Redesigning a minibinder against a Paraprevotella DUF306 protein

The starting design is a 65-residue minibinder with three helices, set against a DUF306 domain-containing protein from Paraprevotella. Nothing here is measured in the lab: the structures are predicted, and each outcome is judged by the prediction's score for the interface.

Target sequence: MMKRACLMAALMAATAFITIGCQNDTESRIAGIYEHPALPGQTFEFHADHTFMNTTGAGTMDCIIKHPGTWKVDGDSLIIANDIQNTTYEFGDSITEENKTLVKELFERMAQKRPERTAFKIIDVDEKMLSLEKNGQITTYVRTDSLNR

Starting binder: MTREEIREFLAYLLQSMAQLNPSEEEVEDFKEEIIDVLAKYNPNFDEKSEEEVSQLIEEIVKEYQ

Backbone model:
């Protein structure tokens, strides 16, 4: 009787896990929030609804810049489509008006040089990290959302 | 801006704008745009300043490769 109850519980758990695994989609594994390994405050957010946000912050400039877009996986590629027109700036109280102008002008110039989409090769993804390659360089982003997925 | 403030700002910009692992040509384009903007907003920005900023950008890009 105890063995049958344990077997049923294991079967129910395995069925739930298999259902999640049958929806095994690289996009589901990637979805989450990641921080750049070298610069605090620079994050990628890959949302389950395929929206994307790149948040960047500069402590000495007292600003936060948000670059929206969308993302998808196509084969081994992670593709980000930039929505340049909807970039937003959040300035704190300590930034000068001159520095606000500098930040906006530089980011606007850089945005005009960005391609409409960016493609990375997906090297690896797990519960802790996302490794992406472009131009022969691999960057390993650190997952920071508190769930283990 | 102090040298350390410029370095932190450049590191931030290069990484946020170049989180895409840029090619050498893209890095040179970023240098040109950064120098042009800095020269516009810093009237004492001269050829020595351009060389110093260019060296800082190269150091930052190398550090994050």
């Amino acid at each position: 009787m105890m063995k049958r109850a344990c077997l049923m519980a294991a079967l129910m758990a395995a069925t739930a896990f298999i259902t999640i695994g049958c929806q095994n989609d690289t996009e589901s594994r990637i979805a989450g929030i990641y921080e750049h390994p070298a610069l605090p405050g620079q994050t990628f957010e890959f949302h389950a609804d395929h929206t994307f946000m790149n948040t960047t912050g500069a402590g000495t400039m007292d600003c936060i810049i948000k670059h929206p877009g969308t993302w998808k996986v196509d084969g081994d590629s992670l593709i980000i489509a930039n929505d340049i027109q909807n970039t937003t700036y959040e300035f704190g109280d300590s930034i000068t008006e001159e520095n606000k102008t500098l930040v906006k002008e530089l980011f606007e110039r850089m945005a005009q040089k960005r391609p409409e989409r960016t493609a990375f090769k997906i090297i690896d993804v797990d519960e802790k990290m996302l490794s992406l390659e472009k131009n022969g360089q691999i960057t390993t982003y650190v997952r920071t959302d508190s769930l283990n997925r | 801006m102090t040298r350390e403030e410029i370095r932190e700002f450049l590191a931030y910009l290069l990484q946020s704008m170049a989180q895409l692992n840029p090619s050498e040509e893209e890095v040179e384009d970023f240098k040109e745009e950064i120098i042009d903007v800095l020269a516009k907003y810093n009237p004492n920005f001269d050829e020595k300043s351009e060389e110093e900023v260019s060296q800082l950008i190269e150091e930052i890009v190398k550090e994050y490769q």

The binder's first two helices lie against a target helix, with Phe9, Leu13, Phe30, Ile34 and Val37 covering the target's Leu102, Leu106, Phe107 and Met110. Alongside, binder Glu33, Asp36 and Lys40 form salt bridges with the target's Arg109, Lys113 and Glu105. The loop between those binder helices runs along the target's strands near Lys134 and Tyr141. This design is the initial baseline.

Met17→Trp + Asp36→Tyr scores about level with the baseline, which stays. The larger ring at binder position 17 keeps contact with target Met110 and adds Ala111, while Tyr36 packs against target Arg109 in place of the salt bridge. Either both changes are mild or they cancel.

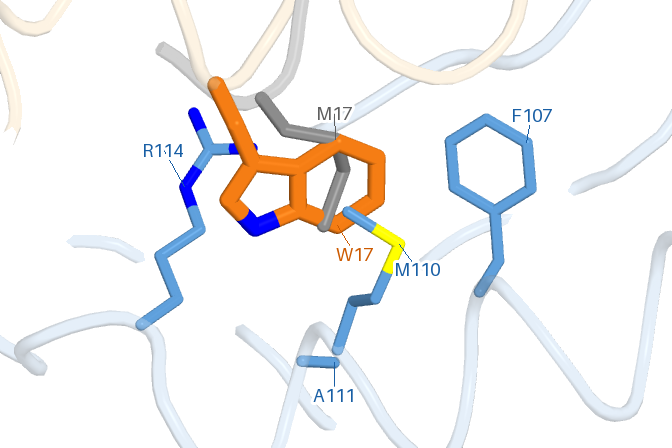
Met17→Trp near target Phe107, Met110, Ala111 and Arg114, with the old side chain gray, the new one orange and target residues blue. Here and below, any dashes link polar atoms that lie close in one sampled model; the text follows the consensus of the predictions, so the two can differ.

With Ala11→Glu + Asp36→Ser, the score is again essentially unchanged. Binder Ala11 only grazes target Leu39, and glutamate finds no steady partner. Ser36 hydrogen-bonds to target Arg109, so a neutral polar group seems an adequate substitute for the acid. Neither edit is kept.

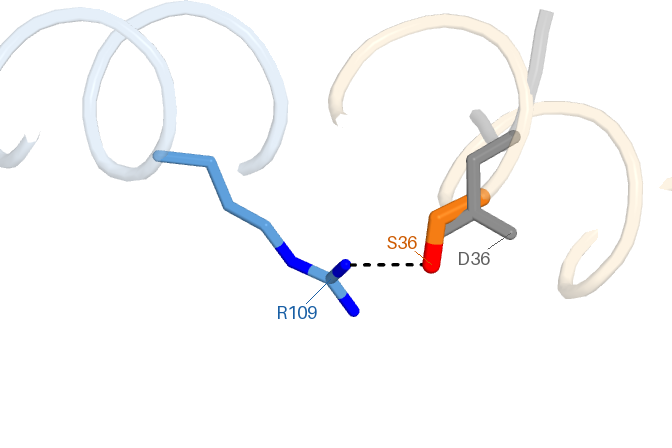
Asp36→Ser beside target Arg109.

Tyr12→Phe + Tyr64→Asp is comparable to the baseline and is set aside. Without its hydroxyl, binder residue 12 loses a hydrogen bond to the backbone of target Thr56, but the ring picks up Met61, Cys63 and Ile65, perhaps in compensation. Binder Asp64 keeps target Leu39 and loses Ala38.

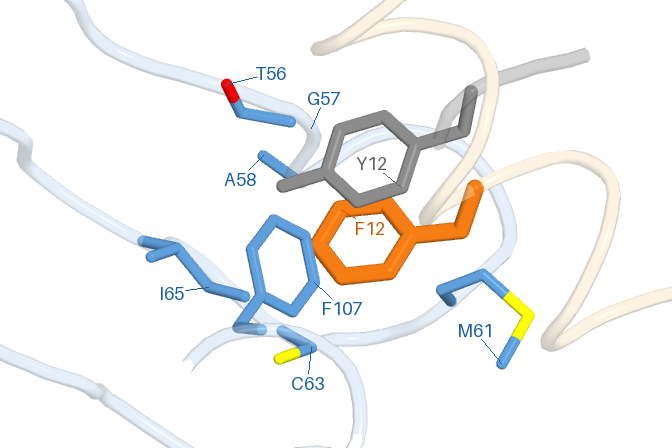
Tyr12→Phe among target Thr56, Gly57, Met61, Cys63, Ile65 and Phe107.

Asn21→Leu + Val37→Gln makes no real difference to the score, so the baseline holds. Binder Leu21 gives up hydrogen bonds to target Asn135, Gln137 and Thr139, and Gln37 retains target Leu106 and Arg109 but not Leu102 or Glu105. The contacts do not explain why these losses cost so little.

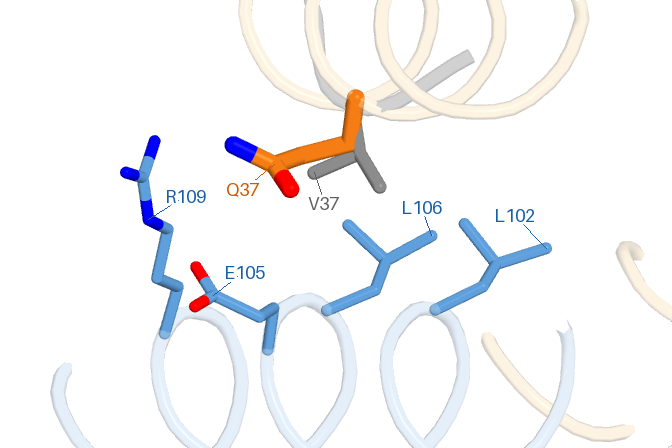
Val37→Gln facing target Leu102, Glu105, Leu106 and Arg109.

Gln19→Ser + Asp29→Gly is superior by the score and becomes the baseline. Binder Gln19 hydrogen-bonds to target Gln42; the shorter serine instead bonds to Asn54 and touches Phe44, keeping the backbone bond to Tyr141. Binder position 29 hardly reaches target Lys113 either way. A closer fit of the loop against the strands is plausible, though neither edit is tested alone.

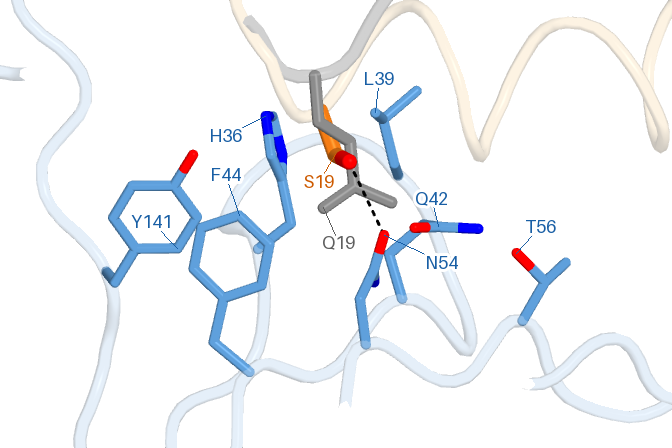
Gln19→Ser near target Gln42, Phe44, Asn54 and Tyr141.

Leu13→Glu + Asp36→Lys is inferior by the score and is dropped. Binder Glu13 loses target Leu106 and puts a carboxylate against the nonpolar Phe107 and Met110. Lys36 replaces the salt bridge to target Arg109 with two neighbouring positive charges. Either could be responsible.

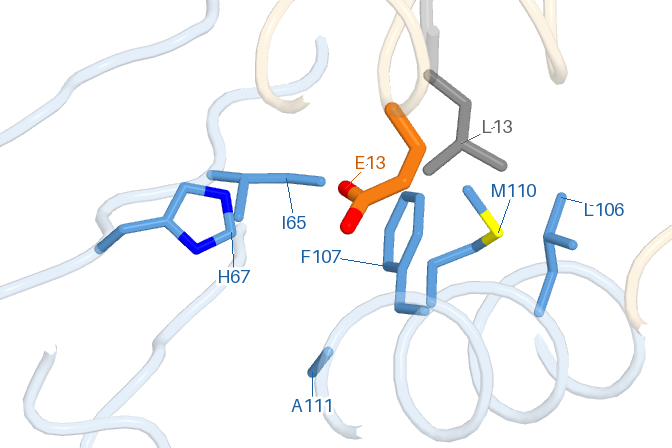
Leu13→Glu beside target Leu106, Phe107 and Met110.

Ser16→Lys + Glu33→Ser also falls below the baseline. Binder Lys16 gains hydrogen bonds to target Asn54 and Thr56, but loses the backbone bond to Arg114 and brings a positive charge near it. Ser33 still touches target Arg109 and Lys113, without the salt bridge to Arg109. Both edits make the binder more positive beside basic target residues, which probably hurts.

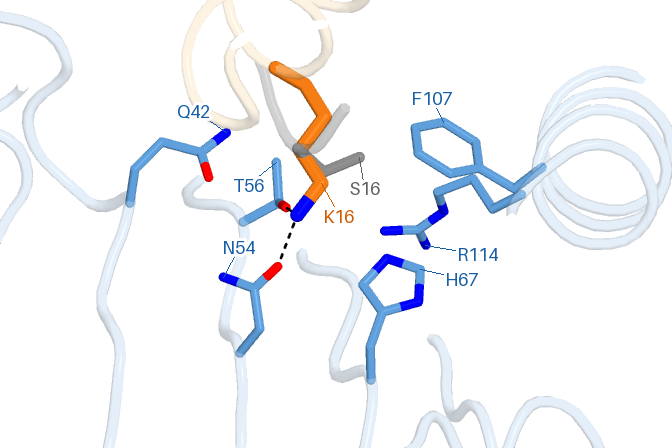
Ser16→Lys near target Asn54, Thr56, His67 and Arg114.

Leu13→Glu + Glu26→Asn gives an inferior score. The binder shifts, and its Glu13 hydrogen-bonds to target Thr56 and His67, leaving the hydrophobic patch that leucine covers. Asn26 loses the salt bridge to target Lys134. Two poorer designs with Glu13 suggest that this position should stay nonpolar, although each carries a second suspect edit.

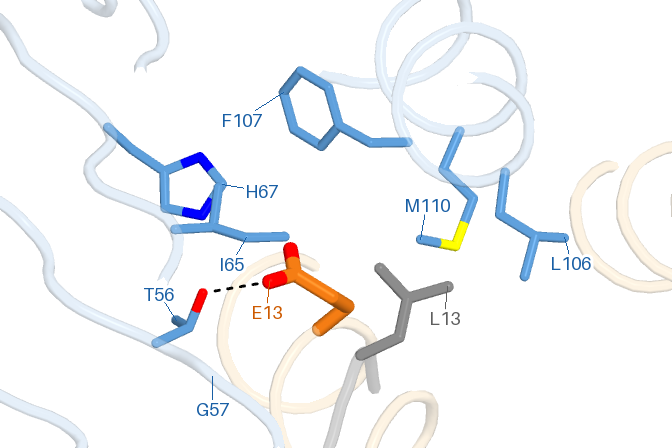
Leu13→Glu with target Thr56, His67, Leu106, Phe107 and Met110.

The score rates Glu8→Asp + Leu20→Ser superior, and both edits join the baseline. Binder Asp8 loses the packing on target Thr60 and just brushes Gly59. Ser20 gives up leucine's contacts with target Arg114 and Pro115, keeps the backbone bond to Lys134 and adds a hydrogen bond to Tyr141. A small polar residue may let the loop settle more easily here.

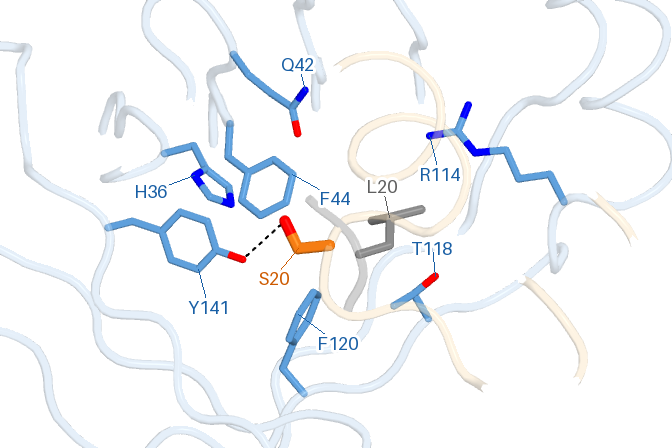
Leu20→Ser near target Arg114, Thr118, Phe120 and Tyr141.

Met17→Trp + Phe30→Tyr comes out inferior and is not kept. In this baseline, binder Met17 touches target Phe107, Met110, Ala111 and Arg114, with a backbone bond to Arg114; tryptophan keeps only Met110. Binder Tyr30 makes the same contacts as phenylalanine. The ring at 17, tolerated earlier, may fit poorly now that the loop has changed.

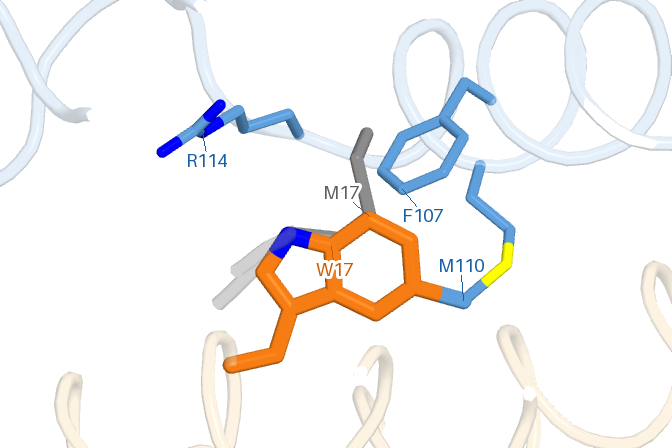
Met17→Trp near target Phe107, Met110 and Arg114, with the old binder laid onto the new pose.

Tyr12→Arg + Met17→Leu is superior by the score and is carried forward. Binder Leu17 leaves the target helix for a hydrophobic pocket of Phe44, Phe46, Phe52, Ile80, Phe120 and Tyr141, and its backbone bonds to Asn54. Binder Arg12 keeps tyrosine's hydrogen bonds to target Pro40 and Gln42 and adds one to the Gly57 backbone. Burying a branched aliphatic side chain among aromatics is an attractive explanation, but arginine's ability to reach several carbonyls may share the credit.

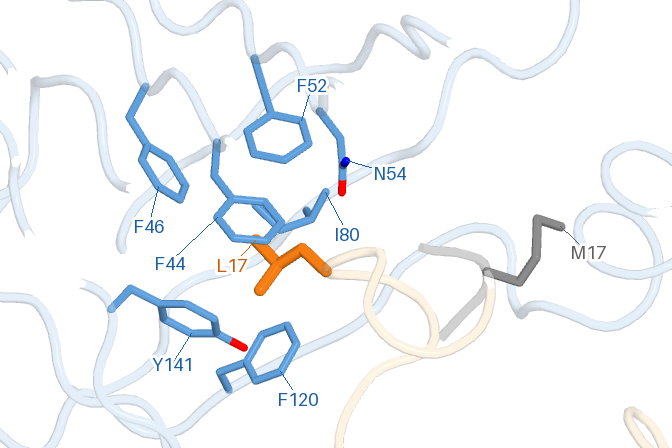
Met17→Leu with target Phe44, Phe46, Phe52, Asn54, Ile80, Phe120 and Tyr141, the old binder laid onto the new pose.

Val37→Glu + Tyr41→Phe is far inferior, leaving the baseline in place. Binder Glu37 gains a salt bridge to target Arg109, but sits close to the acidic Glu105, while Phe41 cannot make tyrosine's hydrogen bond to Glu105. The earlier Gln37 design lost that bond without penalty, so the new charge is the stronger suspect.

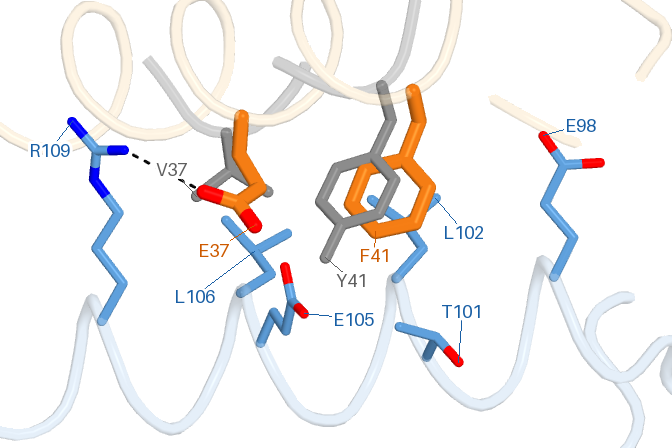
Val37→Glu + Tyr41→Phe against target Thr101, Leu102, Glu105, Leu106 and Arg109.

For Met1→Tyr + Arg12→Asn, the score drops far below the baseline. Binder Tyr1 keeps target Met61 and trades Leu102 for a hydrogen bond to Asn99. Asn12 loses the hydrogen bonds to target Pro40, Gln42 and Gly57 and scarcely meets the surface. Since tyrosine, phenylalanine and arginine have all served here, asparagine is probably too short.

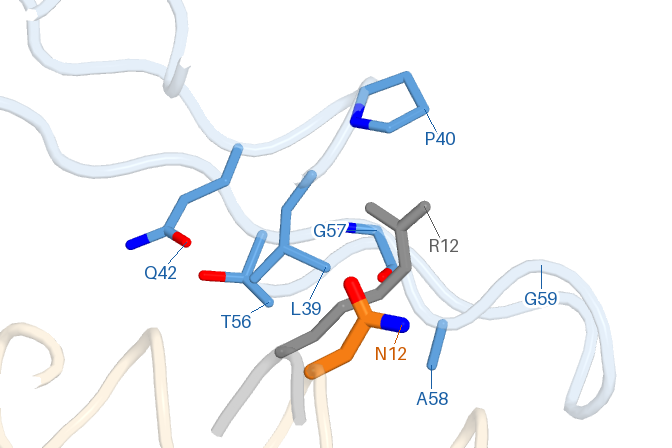
Arg12→Asn near target Leu39, Pro40, Gln42, Thr56 and Gly57.

Asp8→Gly + Leu10→Arg is also inferior by a wide margin, and the pose shifts. Binder Gly8 loses a hydrogen bond to the target Thr60 backbone. Leu10 only skims target Leu106, and arginine makes no steady contact. With so little direct contact at stake, the damage may be internal: glycine weakens helices, and Leu10 may support the binder's core.

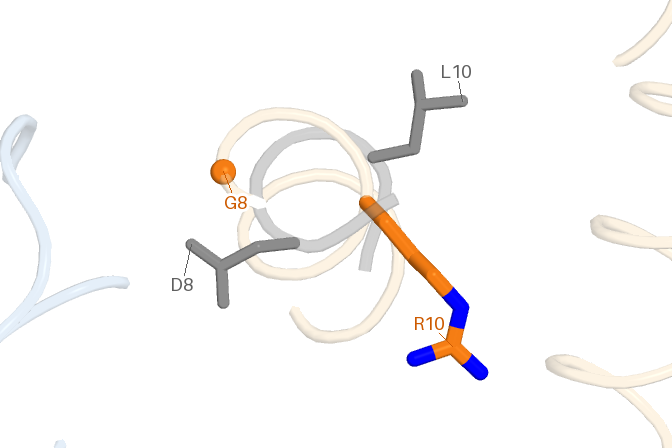
Asp8→Gly + Leu10→Arg, with the old binder laid onto the new pose and no target residue close enough to draw.

Met1→Leu + Ala18→Tyr proves far inferior by the score. Binder Leu1 keeps target Met61 but loses Leu102. Tyr18 adds target Met110 and a backbone bond to Lys134 to alanine's contact with Arg114, yet binder Arg12 loses its bond to target Gly57. The bulky ring may displace the loop and the helix before it.

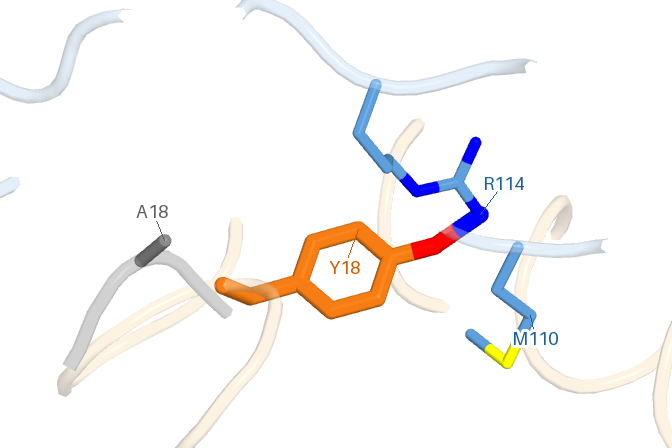
Ala18→Tyr beside target Met110 and Arg114, with the old binder laid onto the new pose.

Glu5→Lys + Tyr41→His earns a superior score and becomes the baseline. Binder Lys5 has less contact with target Thr60 than glutamate does, and Asp8 now hydrogen-bonds to the Thr60 side chain instead of its backbone. Binder His41 does what tyrosine does, packing on target Thr101 and Leu102 and bonding to Glu105. These small changes do not clearly account for the gain.

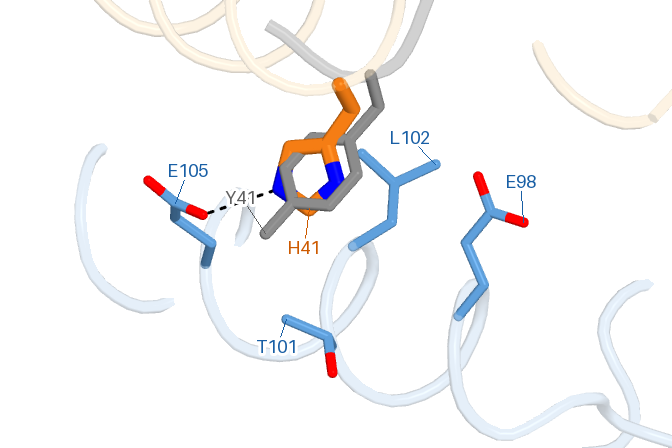
Tyr41→His near target Thr101, Leu102 and Glu105.

Ser19→Met + Phe30→Tyr ties roughly with the baseline and is not adopted. Binder Ser19, which by now hydrogen-bonds to target Arg114, gives way to a methionine packed on Phe107, Met110, Ala111 and Arg114. Binder Tyr30 again preserves phenylalanine's contacts, which points toward Trp17 as the trouble in their earlier pairing.

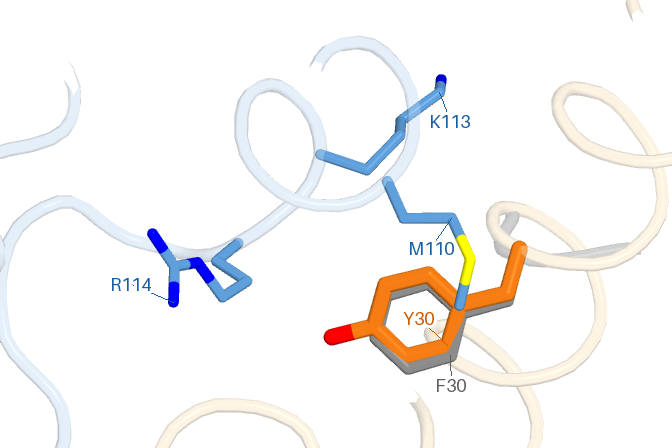
Phe30→Tyr against target Met110, Lys113 and Arg114.

Ser19→Met + Asp36→Lys is inferior by the score and is discarded. This time binder Met19 enters the pocket at target Phe44, Phe52, Ile80 and Phe120, where Leu17 sits in the baseline. Lys36 again faces target Arg109 with a like charge. Because Met19 was tolerated before, repulsion is a likely cause, though the different loop placement clouds the comparison.

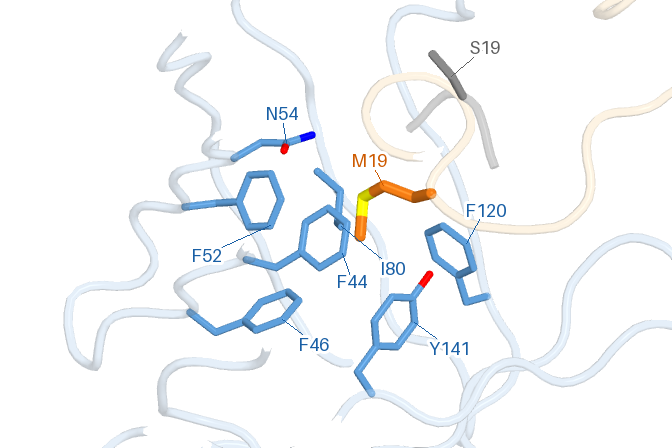
Ser19→Met with target Phe44, Phe52, Ile80 and Phe120, the old binder laid onto the new pose.

Ala11→Leu + Leu38→Pro scores far below the baseline, which stands. Binder Leu11 now packs on target Leu39, and Pro38 on target Leu102, where the old residues barely reach. Proline within the second helix, however, removes a backbone hydrogen bond donor and probably distorts the binder.

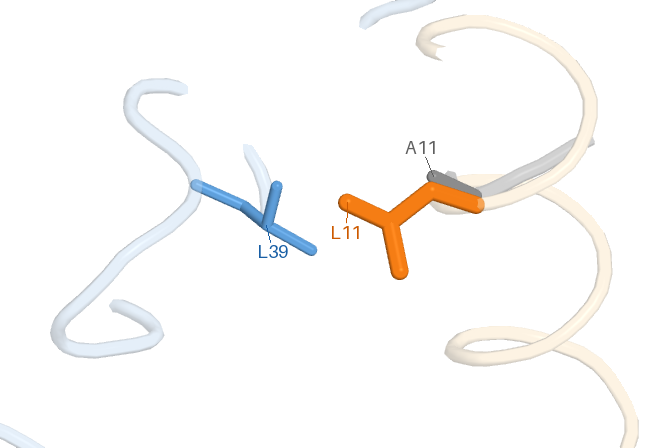
Ala11→Leu beside target Leu39.

The best design overall carries Glu5→Lys + Glu8→Asp + Tyr12→Arg + Met17→Leu + Gln19→Ser + Leu20→Ser + Asp29→Gly + Tyr41→His. It is far superior to the start by the score, and its interface is predicted with confidence.

Final binder: MTREKIRDFLARLLQSLASSNPSEEEVEGFKEEIIDVLAKHNPNFDEKSEEEVSQLIEEIVKEYQ

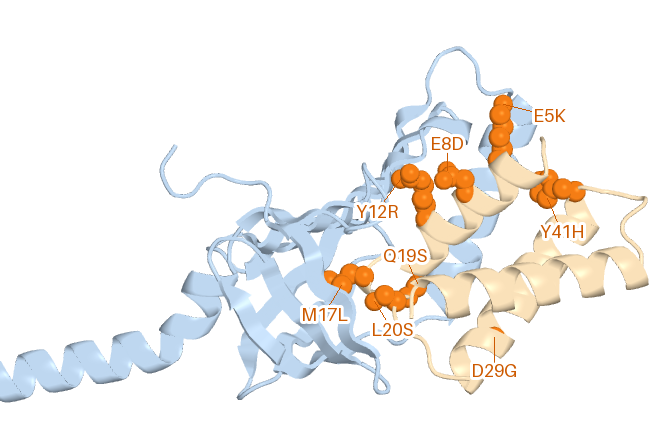
The final complex, with the target pale blue, the binder pale orange and side chains that differ from the start as orange spheres.

The predictions favor a binder that covers two hydrophobic sites. Binder Phe9, Leu13, Phe30, Ile34 and Val37 supply nonpolar surface to the target helix around Leu106 and Met110, while Leu17 fills the aromatic pocket on the strands. Small residues at binder positions 18 to 20 suit the adjoining loop, although methionine can pass at 19. Binder position 12 does best with a long side chain that reaches the target backbone at Pro40 and Gly57. At the rim, the favored arrangement has binder Glu26, Glu33 and Asp36 facing target Lys134, Lys113 and Arg109, with a hydrogen-bonding ring at 41 beside target Glu105.

Since the edits come in pairs, the warnings are inferences too. The predictions disfavor acids at binder positions 13 and 37, lysine at 16 or 36 near the target's arginines, a short side chain at 12, bulk at 18, and glycine at 8 or proline at 38, where the helices probably need to stay intact.